# Side-chain replacements in a minibinder against an Rrf2 family regulator

The target is an Rrf2 family transcriptional regulator from Chloroflexota, possibly a single domain of it: MSLGGRATTRDTRLAVAVHILTLLAQQSEADPLTSERIAGSVNTNPVFIRRILGLLSRAGLVASQPGVGGGWRLRRDAASISLLDVYEAVGAGPLLALHHRMPNPDCLIGRNIQRTLLNYFGEAEAAFKDVLARQTIAQVLETAQEGELSSPA

The starting binder has 65 residues: MDLWDAWHDRRVTRAGMRLLRGMIRFSQWLLEPMAGHLSDNDKRAVRLFIRLQRMVLSALEEADQ

This is the structural model for those sequences.
């Protein structure tokens, strides 16, 4: 995770989105940041940053202010934005969307075994989402600030 | 291209590997810097999810060879 460091274009949409929201949470809601400044701080492709900001905006998590002096800000208090809200906003799951990419399921594996594995992955993903629902952007910001005062990860 | 043909497309396989590597990194971040906000049950759930993500990643790495 690159919250204390530079993000790359190889990071998932989820990781970049959390980084963007944490950066915006660090700023005043009345002091918007341009997508260019966000891209510089996150150190990633500005086109990718604008795509992620679009997803977050559609989910009601951020808002843009047009014109000179405009930019992006949070629409909700950072303590009210769960990591699950972000996960859902950027379409980061389910992992099951990749099950169509798994090795040929009709080859050597019976359909019942595949169904059992997909159910198990679904249950594991649901439990993971429950964890995300209990964590907030405010907590991520707190953790990032503590990391700056302690040893690097 | 249907979904089955996608398993034979090296670009799709490599995109899936990048996605999983990123999700594994994010999940690991939850276990280290965010650990103070997680219960023991939360940590177990995240560890299980990482394990399953690694299984899928290994399968994709095999397919990419």
């Amino acid at each position: 995770m690159s919250l204390g460091g530079r993000a790359t274009t190889r990071d998932t949409r989820l990781a970049v989105a959390v980084h963007i929201l944490t950066l915006l949470a660090q700023q005043s809601e009345a002091d918007p940041l341009t997508s260019e400044r966000i891209a510089g701080s996150v150190n990633t492709n500005p086109v990718f940053i604008r795509r992620i900001l679009g997803l977050l905006s559609r989910a009601g998590l951020v808002a843009s202010q047009p014109g000179v002096g405009g930019g992006w800000r949070l629409r909700r208090d950072a303590a009210s934005i769960s990591l699950l809200d972000v996960y859902e906003a950027v379409g980061a799951g389910p992992l099951l969307a990749l099950h169509h990419r798994m090795p040929n399921p009709d080859c050597l594996i019976g359909r019942n075994i595949q169904r059992t594995l997909l159910n198990y992955f679904g249950e594991a993903e649901a439990a993971f989402k429950d964890v995300l629902a209990r964590q907030t952007i405010a907590q991520v910001l707190e953790t990032a600030q503590e990391g700056e005062l302690s040893s690097p990860a | 291209m249907d979904l089955w043909d996608a398993w034979h497309d090296r670009r799709v396989t490599r995109a899936g590997m990048r996605l999983l590597r990123g999700m594994i990194r994010f999940s690991q971040w939850l276990l280290e810097p965010m650990a103070g906000h997680l219960s023991d049950n939360d940590k177990r759930a995240v560890r299980l999810f990482i394990r399953l993500q690694r299984m899928v990643l290994s399968a994709l790495e095999e397919a990419d060879q």

The site is mostly helical and largely hydrophobic. Binder helix 1 lies against target Leu14, Val18 and Val140, helix 2 follows the target from Tyr120 to Arg134, and both meet target Phe128. Every structure and outcome here comes from computational prediction, not measurement. Each variant is compared with the template, the best design so far.

## Phe49→Ile

Problem: Can isoleucine stand in for this aromatic residue of helix 2?

Solution: The variant is a far poorer predicted binder. Phe49 rests against target Ala124, Glu125 and Phe128. With isoleucine the binder cannot be placed reliably, so blaming lost ring packing is only an inference.

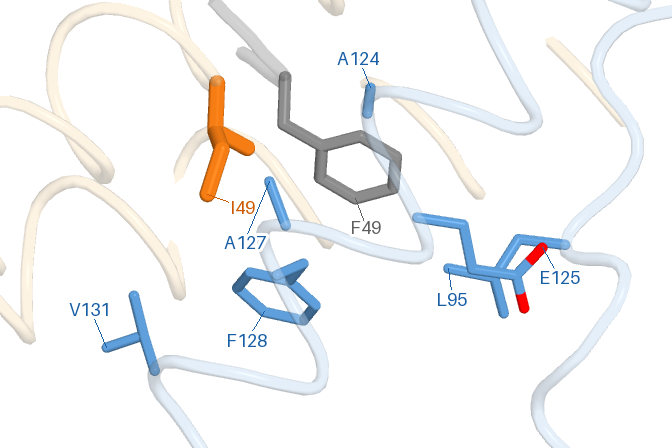
Phe49→Ile near target Ala124, Glu125 and Phe128, with the old side chain gray, the new one orange and target residues blue. In every panel, a dashed line is a polar contact in that particular model; some don't hold up in repeat predictions, and the text doesn't count them.

## Phe49→Val

Problem: How does the smaller valine fare there?

Solution: It gives a poorer predicted binder. Valine keeps target Ala124 and Phe128 but loses Glu125. The binder shifts, its Met23 leaving target Phe128 as its Val56 reaches target Leu98. A short, branched side chain probably underfills the ring's space.

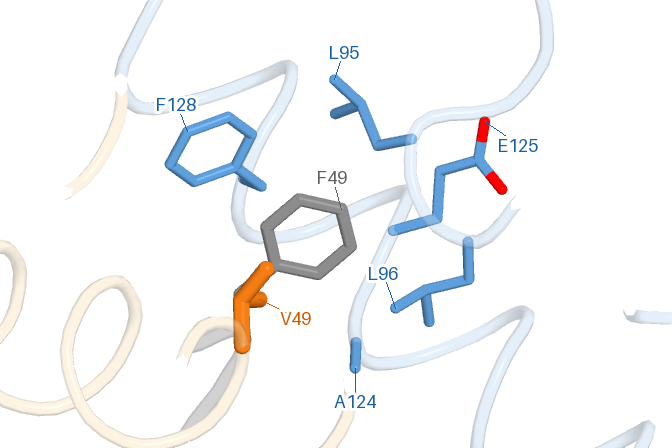
Phe49→Val beside target Ala124, Glu125 and Phe128.

## Asn41→Arg and Leu52→Met

Problem: What do these helix 2 replacements do together?

Solution: They make a better predicted binder, which becomes the template. Asn41 had no steady partner, and Arg41 sits near target Arg134, a normally unfavorable pairing of like charges. Met52, like leucine, meets target Tyr120 and Phe121. The binder shifts, and flexible methionine may fit more comfortably, but neither replacement can be credited alone.

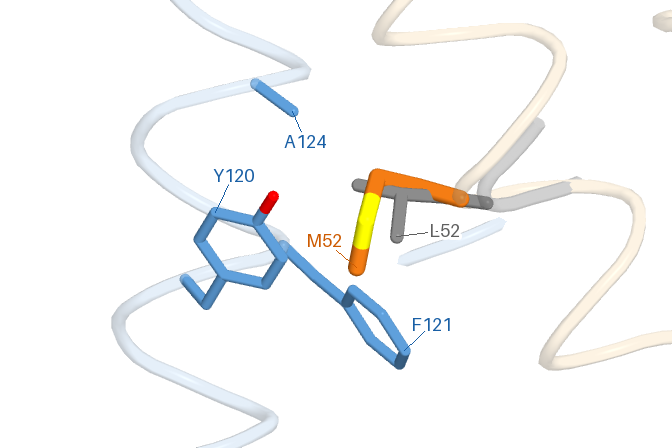
Leu52→Met beside target Tyr120, Phe121 and Ala124.

## Met23→Ala

Problem: What follows from trimming this helix 1 side chain to a methyl group?

Solution: A far poorer predicted binder results. Methionine reaches target Leu14 and Phe128, whereas alanine only grazes target Thr12, probably leaving a hydrophobic gap.

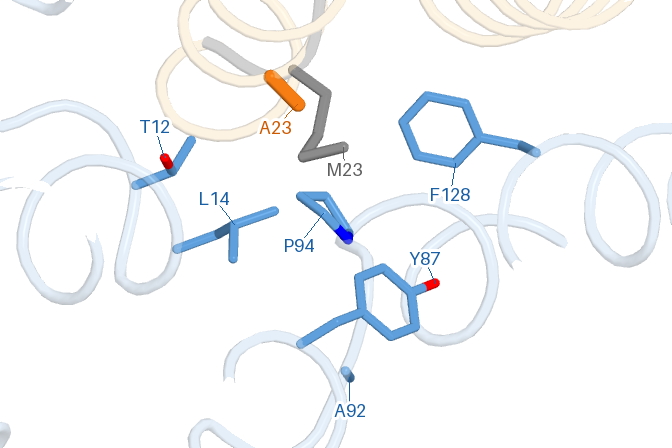
Met23→Ala among target Thr12, Leu14 and Phe128.

## Trp29→Leu

Problem: How does leucine compare with tryptophan in helix 1?

Solution: Leucine makes a poorer predicted binder. The broad indole ring spans target Leu3 and Val140, while leucine, apparently too short, finds no lasting contact. Binder Ser27 newly meets target Phe128 without making up the loss.

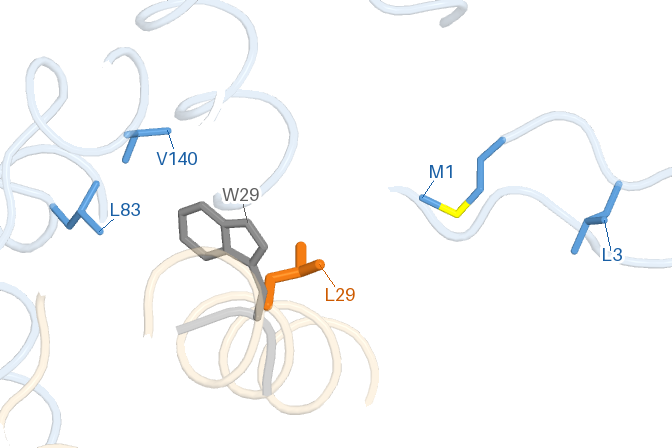
Trp29→Leu near target Leu3 and Val140.

## Phe49→Ile, with Arg41 and Met52 present

Problem: What does isoleucine do in the current template?

Solution: This variant is a poorer predicted binder. Ile49 touches target Ala127 and Phe128 but gives up Ala124 and Glu125, and binder Met23 loses target Leu14. As with valine, a branched side chain seems an inadequate substitute for the flat ring.

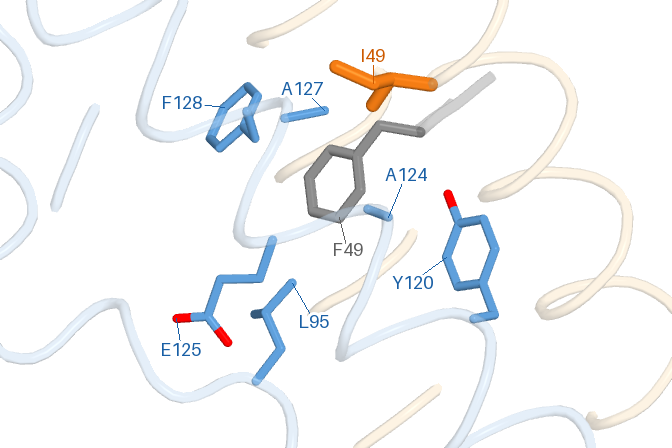
Phe49→Ile with target Ala124, Glu125, Ala127 and Phe128.

## Leu48→His

Problem: What is the effect of a polar ring at this helix 2 position?

Solution: The result is a better predicted binder and the new template. Leucine made no consistent contact, but histidine lies against target Tyr120 and Ala124, plausibly widening the interface. Binder Val12, Phe49 and Val56 also gain target His100, Pro94 and Leu98, respectively.

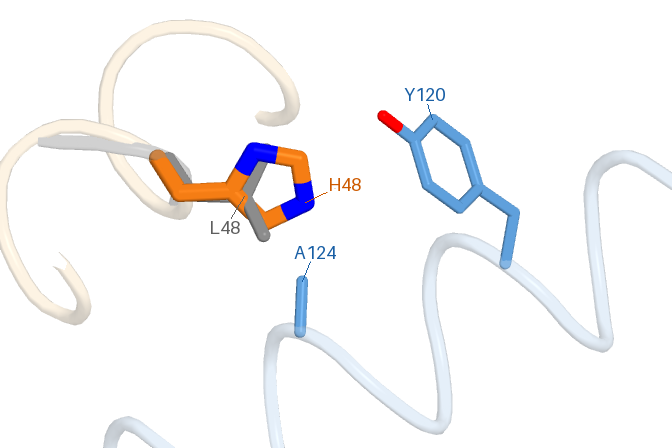
Leu48→His beside target Tyr120 and Ala124.

## Leu30→Phe

Problem: Does a larger hydrophobic residue suit this part of helix 1?

Solution: Phenylalanine yields a poorer predicted binder. It trades leucine's contact with target Phe128 for Leu83, Val131, Leu132 and Gln135. Contacts also come and go elsewhere: binder Phe26 gains target Phe128, for instance, while binder Met23 loses it and binder Leu38 loses target Val131. The bulk may disturb neighboring packing.

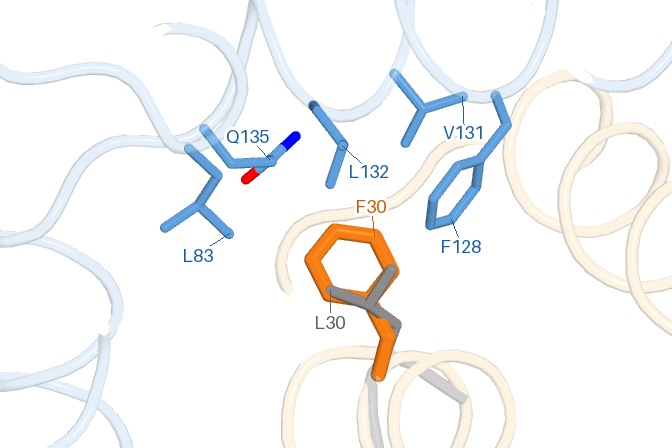
Leu30→Phe among target Leu83, Phe128, Val131 and Leu132.

## Asp42→Tyr

Problem: What happens when an aromatic ring replaces this acid early in helix 2?

Solution: The design becomes a far poorer predicted binder. Aspartate touches target Val131 and forms a salt bridge with target Arg134. The variant has no dependable placement, but lost charge pairing and added bulk are both plausible causes.

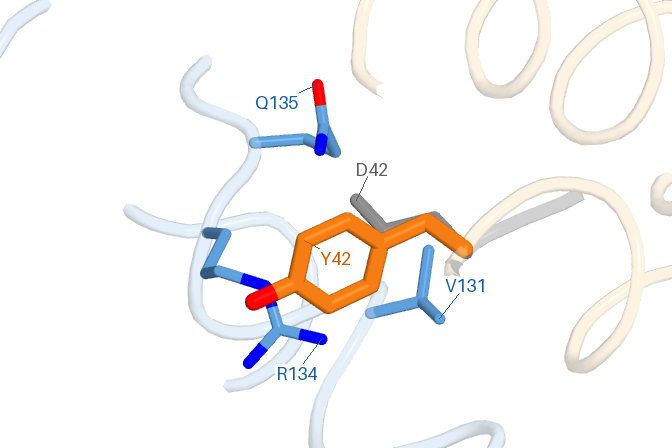
Asp42→Tyr, laid onto the template's pose, near target Val131 and Arg134.

## Ala45→Tyr

Problem: How does tyrosine fare one turn further along?

Solution: It produces a poorer predicted binder. Tyrosine retains alanine's contact with target Ala127 and adds Val131, while binder Phe49 gains target Phe121. These gains do not explain the result.

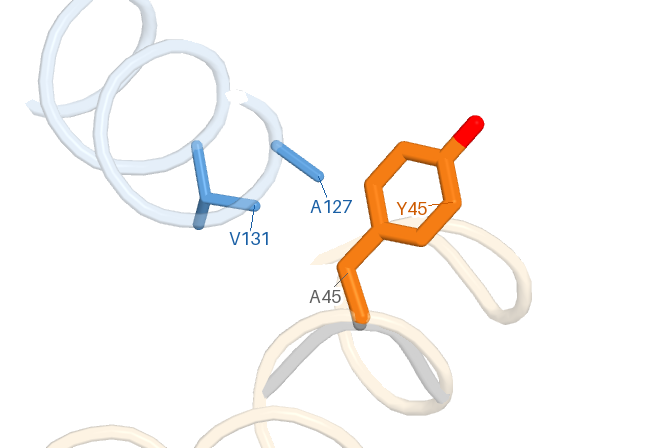
Ala45→Tyr beside target Ala127 and Val131.

## Asp9→Glu

Problem: Does lengthening this helix 1 acid matter?

Solution: Predicted binding is about the same, so the template stays. Aspartate only brushes target Arg101, whereas glutamate forms a salt bridge with it. The cost of shedding water may offset the attraction.

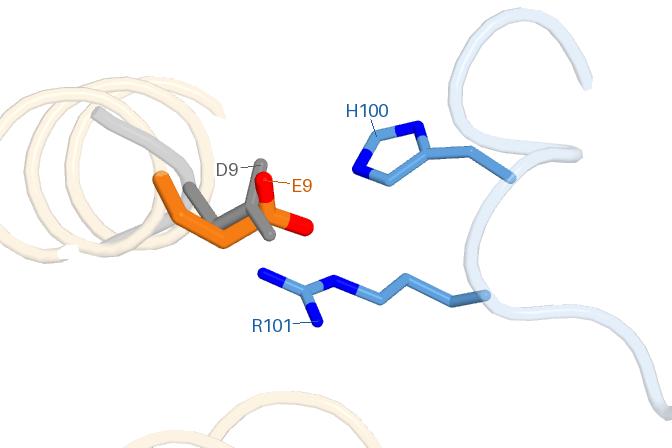
Asp9→Glu near target His100 and Arg101.

## Asp40→Glu

Problem: What does the same replacement do in helix 2?

Solution: The variant is a comparable predicted binder and is not kept. Neither acid engages the target steadily. Binder Arg25 loses its salt bridge to target Asp11, and binder Phe49 leaves target Pro94, at no evident cost.

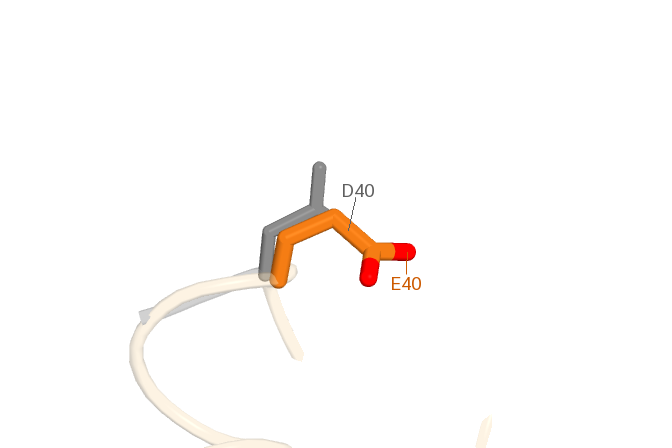
Asp40→Glu, with no target residue close enough to be drawn.

## Pro33→Glu

Problem: What comes of exchanging proline for glutamate late in helix 1?

Solution: A better predicted binder emerges and becomes the template. Both residues merely skim target Thr143, and binder Arg25, Leu30 and Leu38 lose target Asp11, Phe128 and Val131, respectively. The contacts do not explain the gain. Glutamate may steady the helix by supplying the backbone hydrogen bond donor that proline lacks.

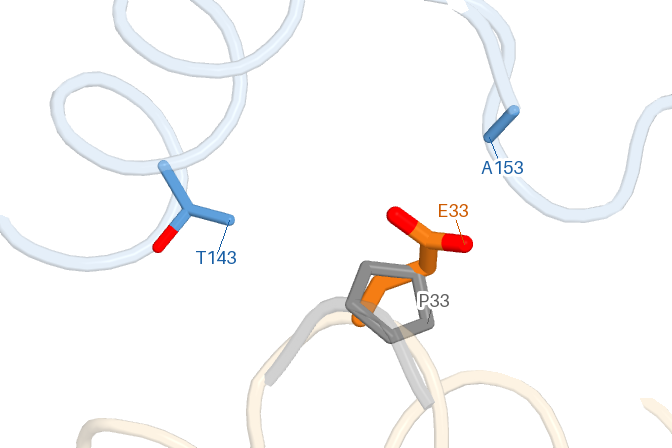
Pro33→Glu near target Thr143 and Ala153.

## Leu19→Glu

Problem: How does a charge fare in place of this helix 1 leucine?

Solution: It leaves predicted binding essentially unchanged, and leucine stays. A glancing contact with target Thr12 gives way to a salt bridge with target Arg13, another new charge pair without a clear benefit.

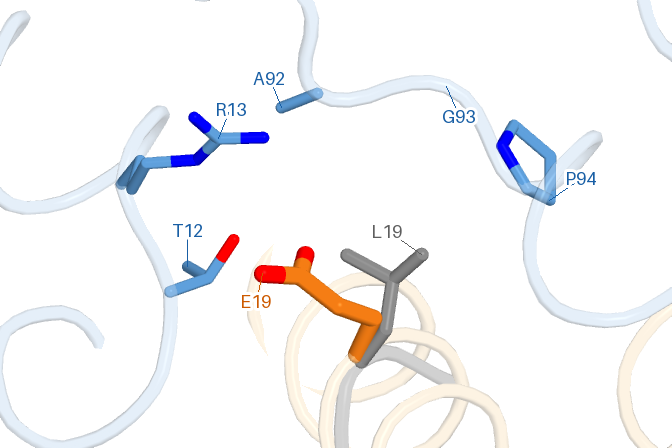
Leu19→Glu beside target Thr12 and Arg13.

## Ala59→Met

Problem: What does a longer side chain do late in helix 2?

Solution: The variant is a similar predicted binder and is set aside. Neither residue holds a target contact, which may explain the indifference, although binder Phe26 gains target Phe128.

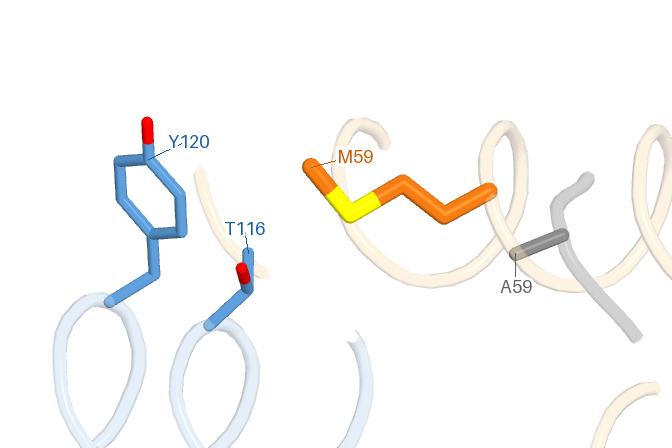
Ala59→Met near target Thr116 and Tyr120.

## Ala63→Tyr

Problem: Does an aromatic ring near the binder's C-terminus make a difference?

Solution: Predicted binding stays level, and alanine remains. Tyrosine reaches target Ile109 and Ile113, where alanine had no stable partner. Packing at a potentially mobile helix end may be worth little.

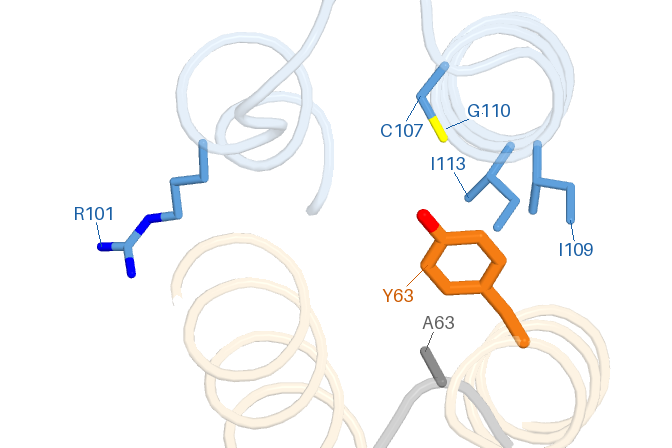
Ala63→Tyr beside target Ile109 and Ile113.

## Val12→Phe

Problem: What is the effect of enlarging this helix 1 valine?

Solution: This is neither a better nor a poorer predicted binder, so valine stays. A faint contact with target His100 is exchanged for packing against target Leu98, and binder Phe26 gains target Phe128. The contacts do not show why this brings no gain.

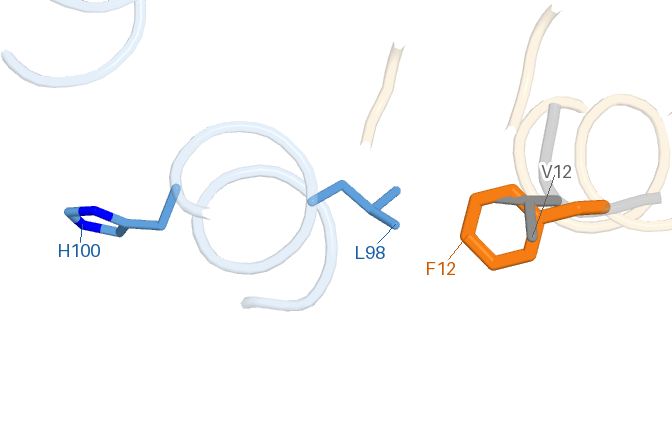
Val12→Phe near target Leu98 and His100.

## The resulting design

The best design carries Pro33→Glu, Asn41→Arg, Leu48→His and Leu52→Met. It is a far better predicted binder than the start, with a confidently modelled interface.

Its sequence is: MDLWDAWHDRRVTRAGMRLLRGMIRFSQWLLEEMAGHLSDRDKRAVRHFIRMQRMVLSALEEADQ

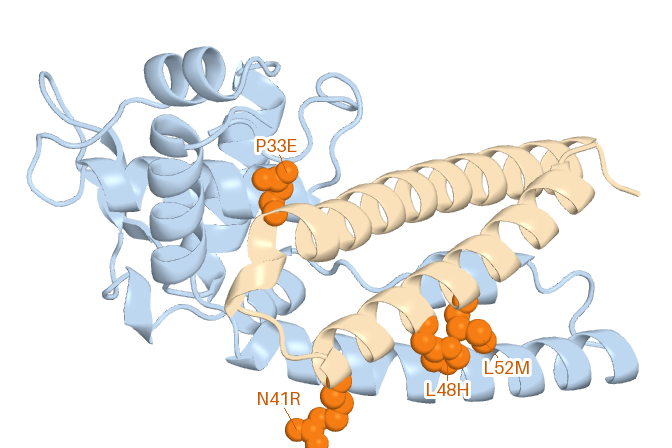
The final complex, with the target pale blue, the binder pale orange and side chains that differ from the start as orange spheres.

## What this target wants from a binder

The predictions favor a closely fitted hydrophobic core: a long methionine at binder position 23 and a phenylalanine at 49, both against target Phe128, and a broad tryptophan at 29 against target Leu3 and Val140. They also favor aspartate over tyrosine at 42, opposite target Arg134. Binder Phe26, Met34, His37 and Val46 add further contacts, though none was varied.

Around this core, the predictions prefer histidine at binder position 48, glutamate over proline at 33, and Arg41 with Met52 as a pair. They disfavor smaller side chains at 23, 29 and 49, and bulky rings at 30, 42 and 45. New salt bridges from 9 or 19 and extra packing from 12 or 63 leave predicted binding about the same, so an added contact is not enough reason to keep a replacement.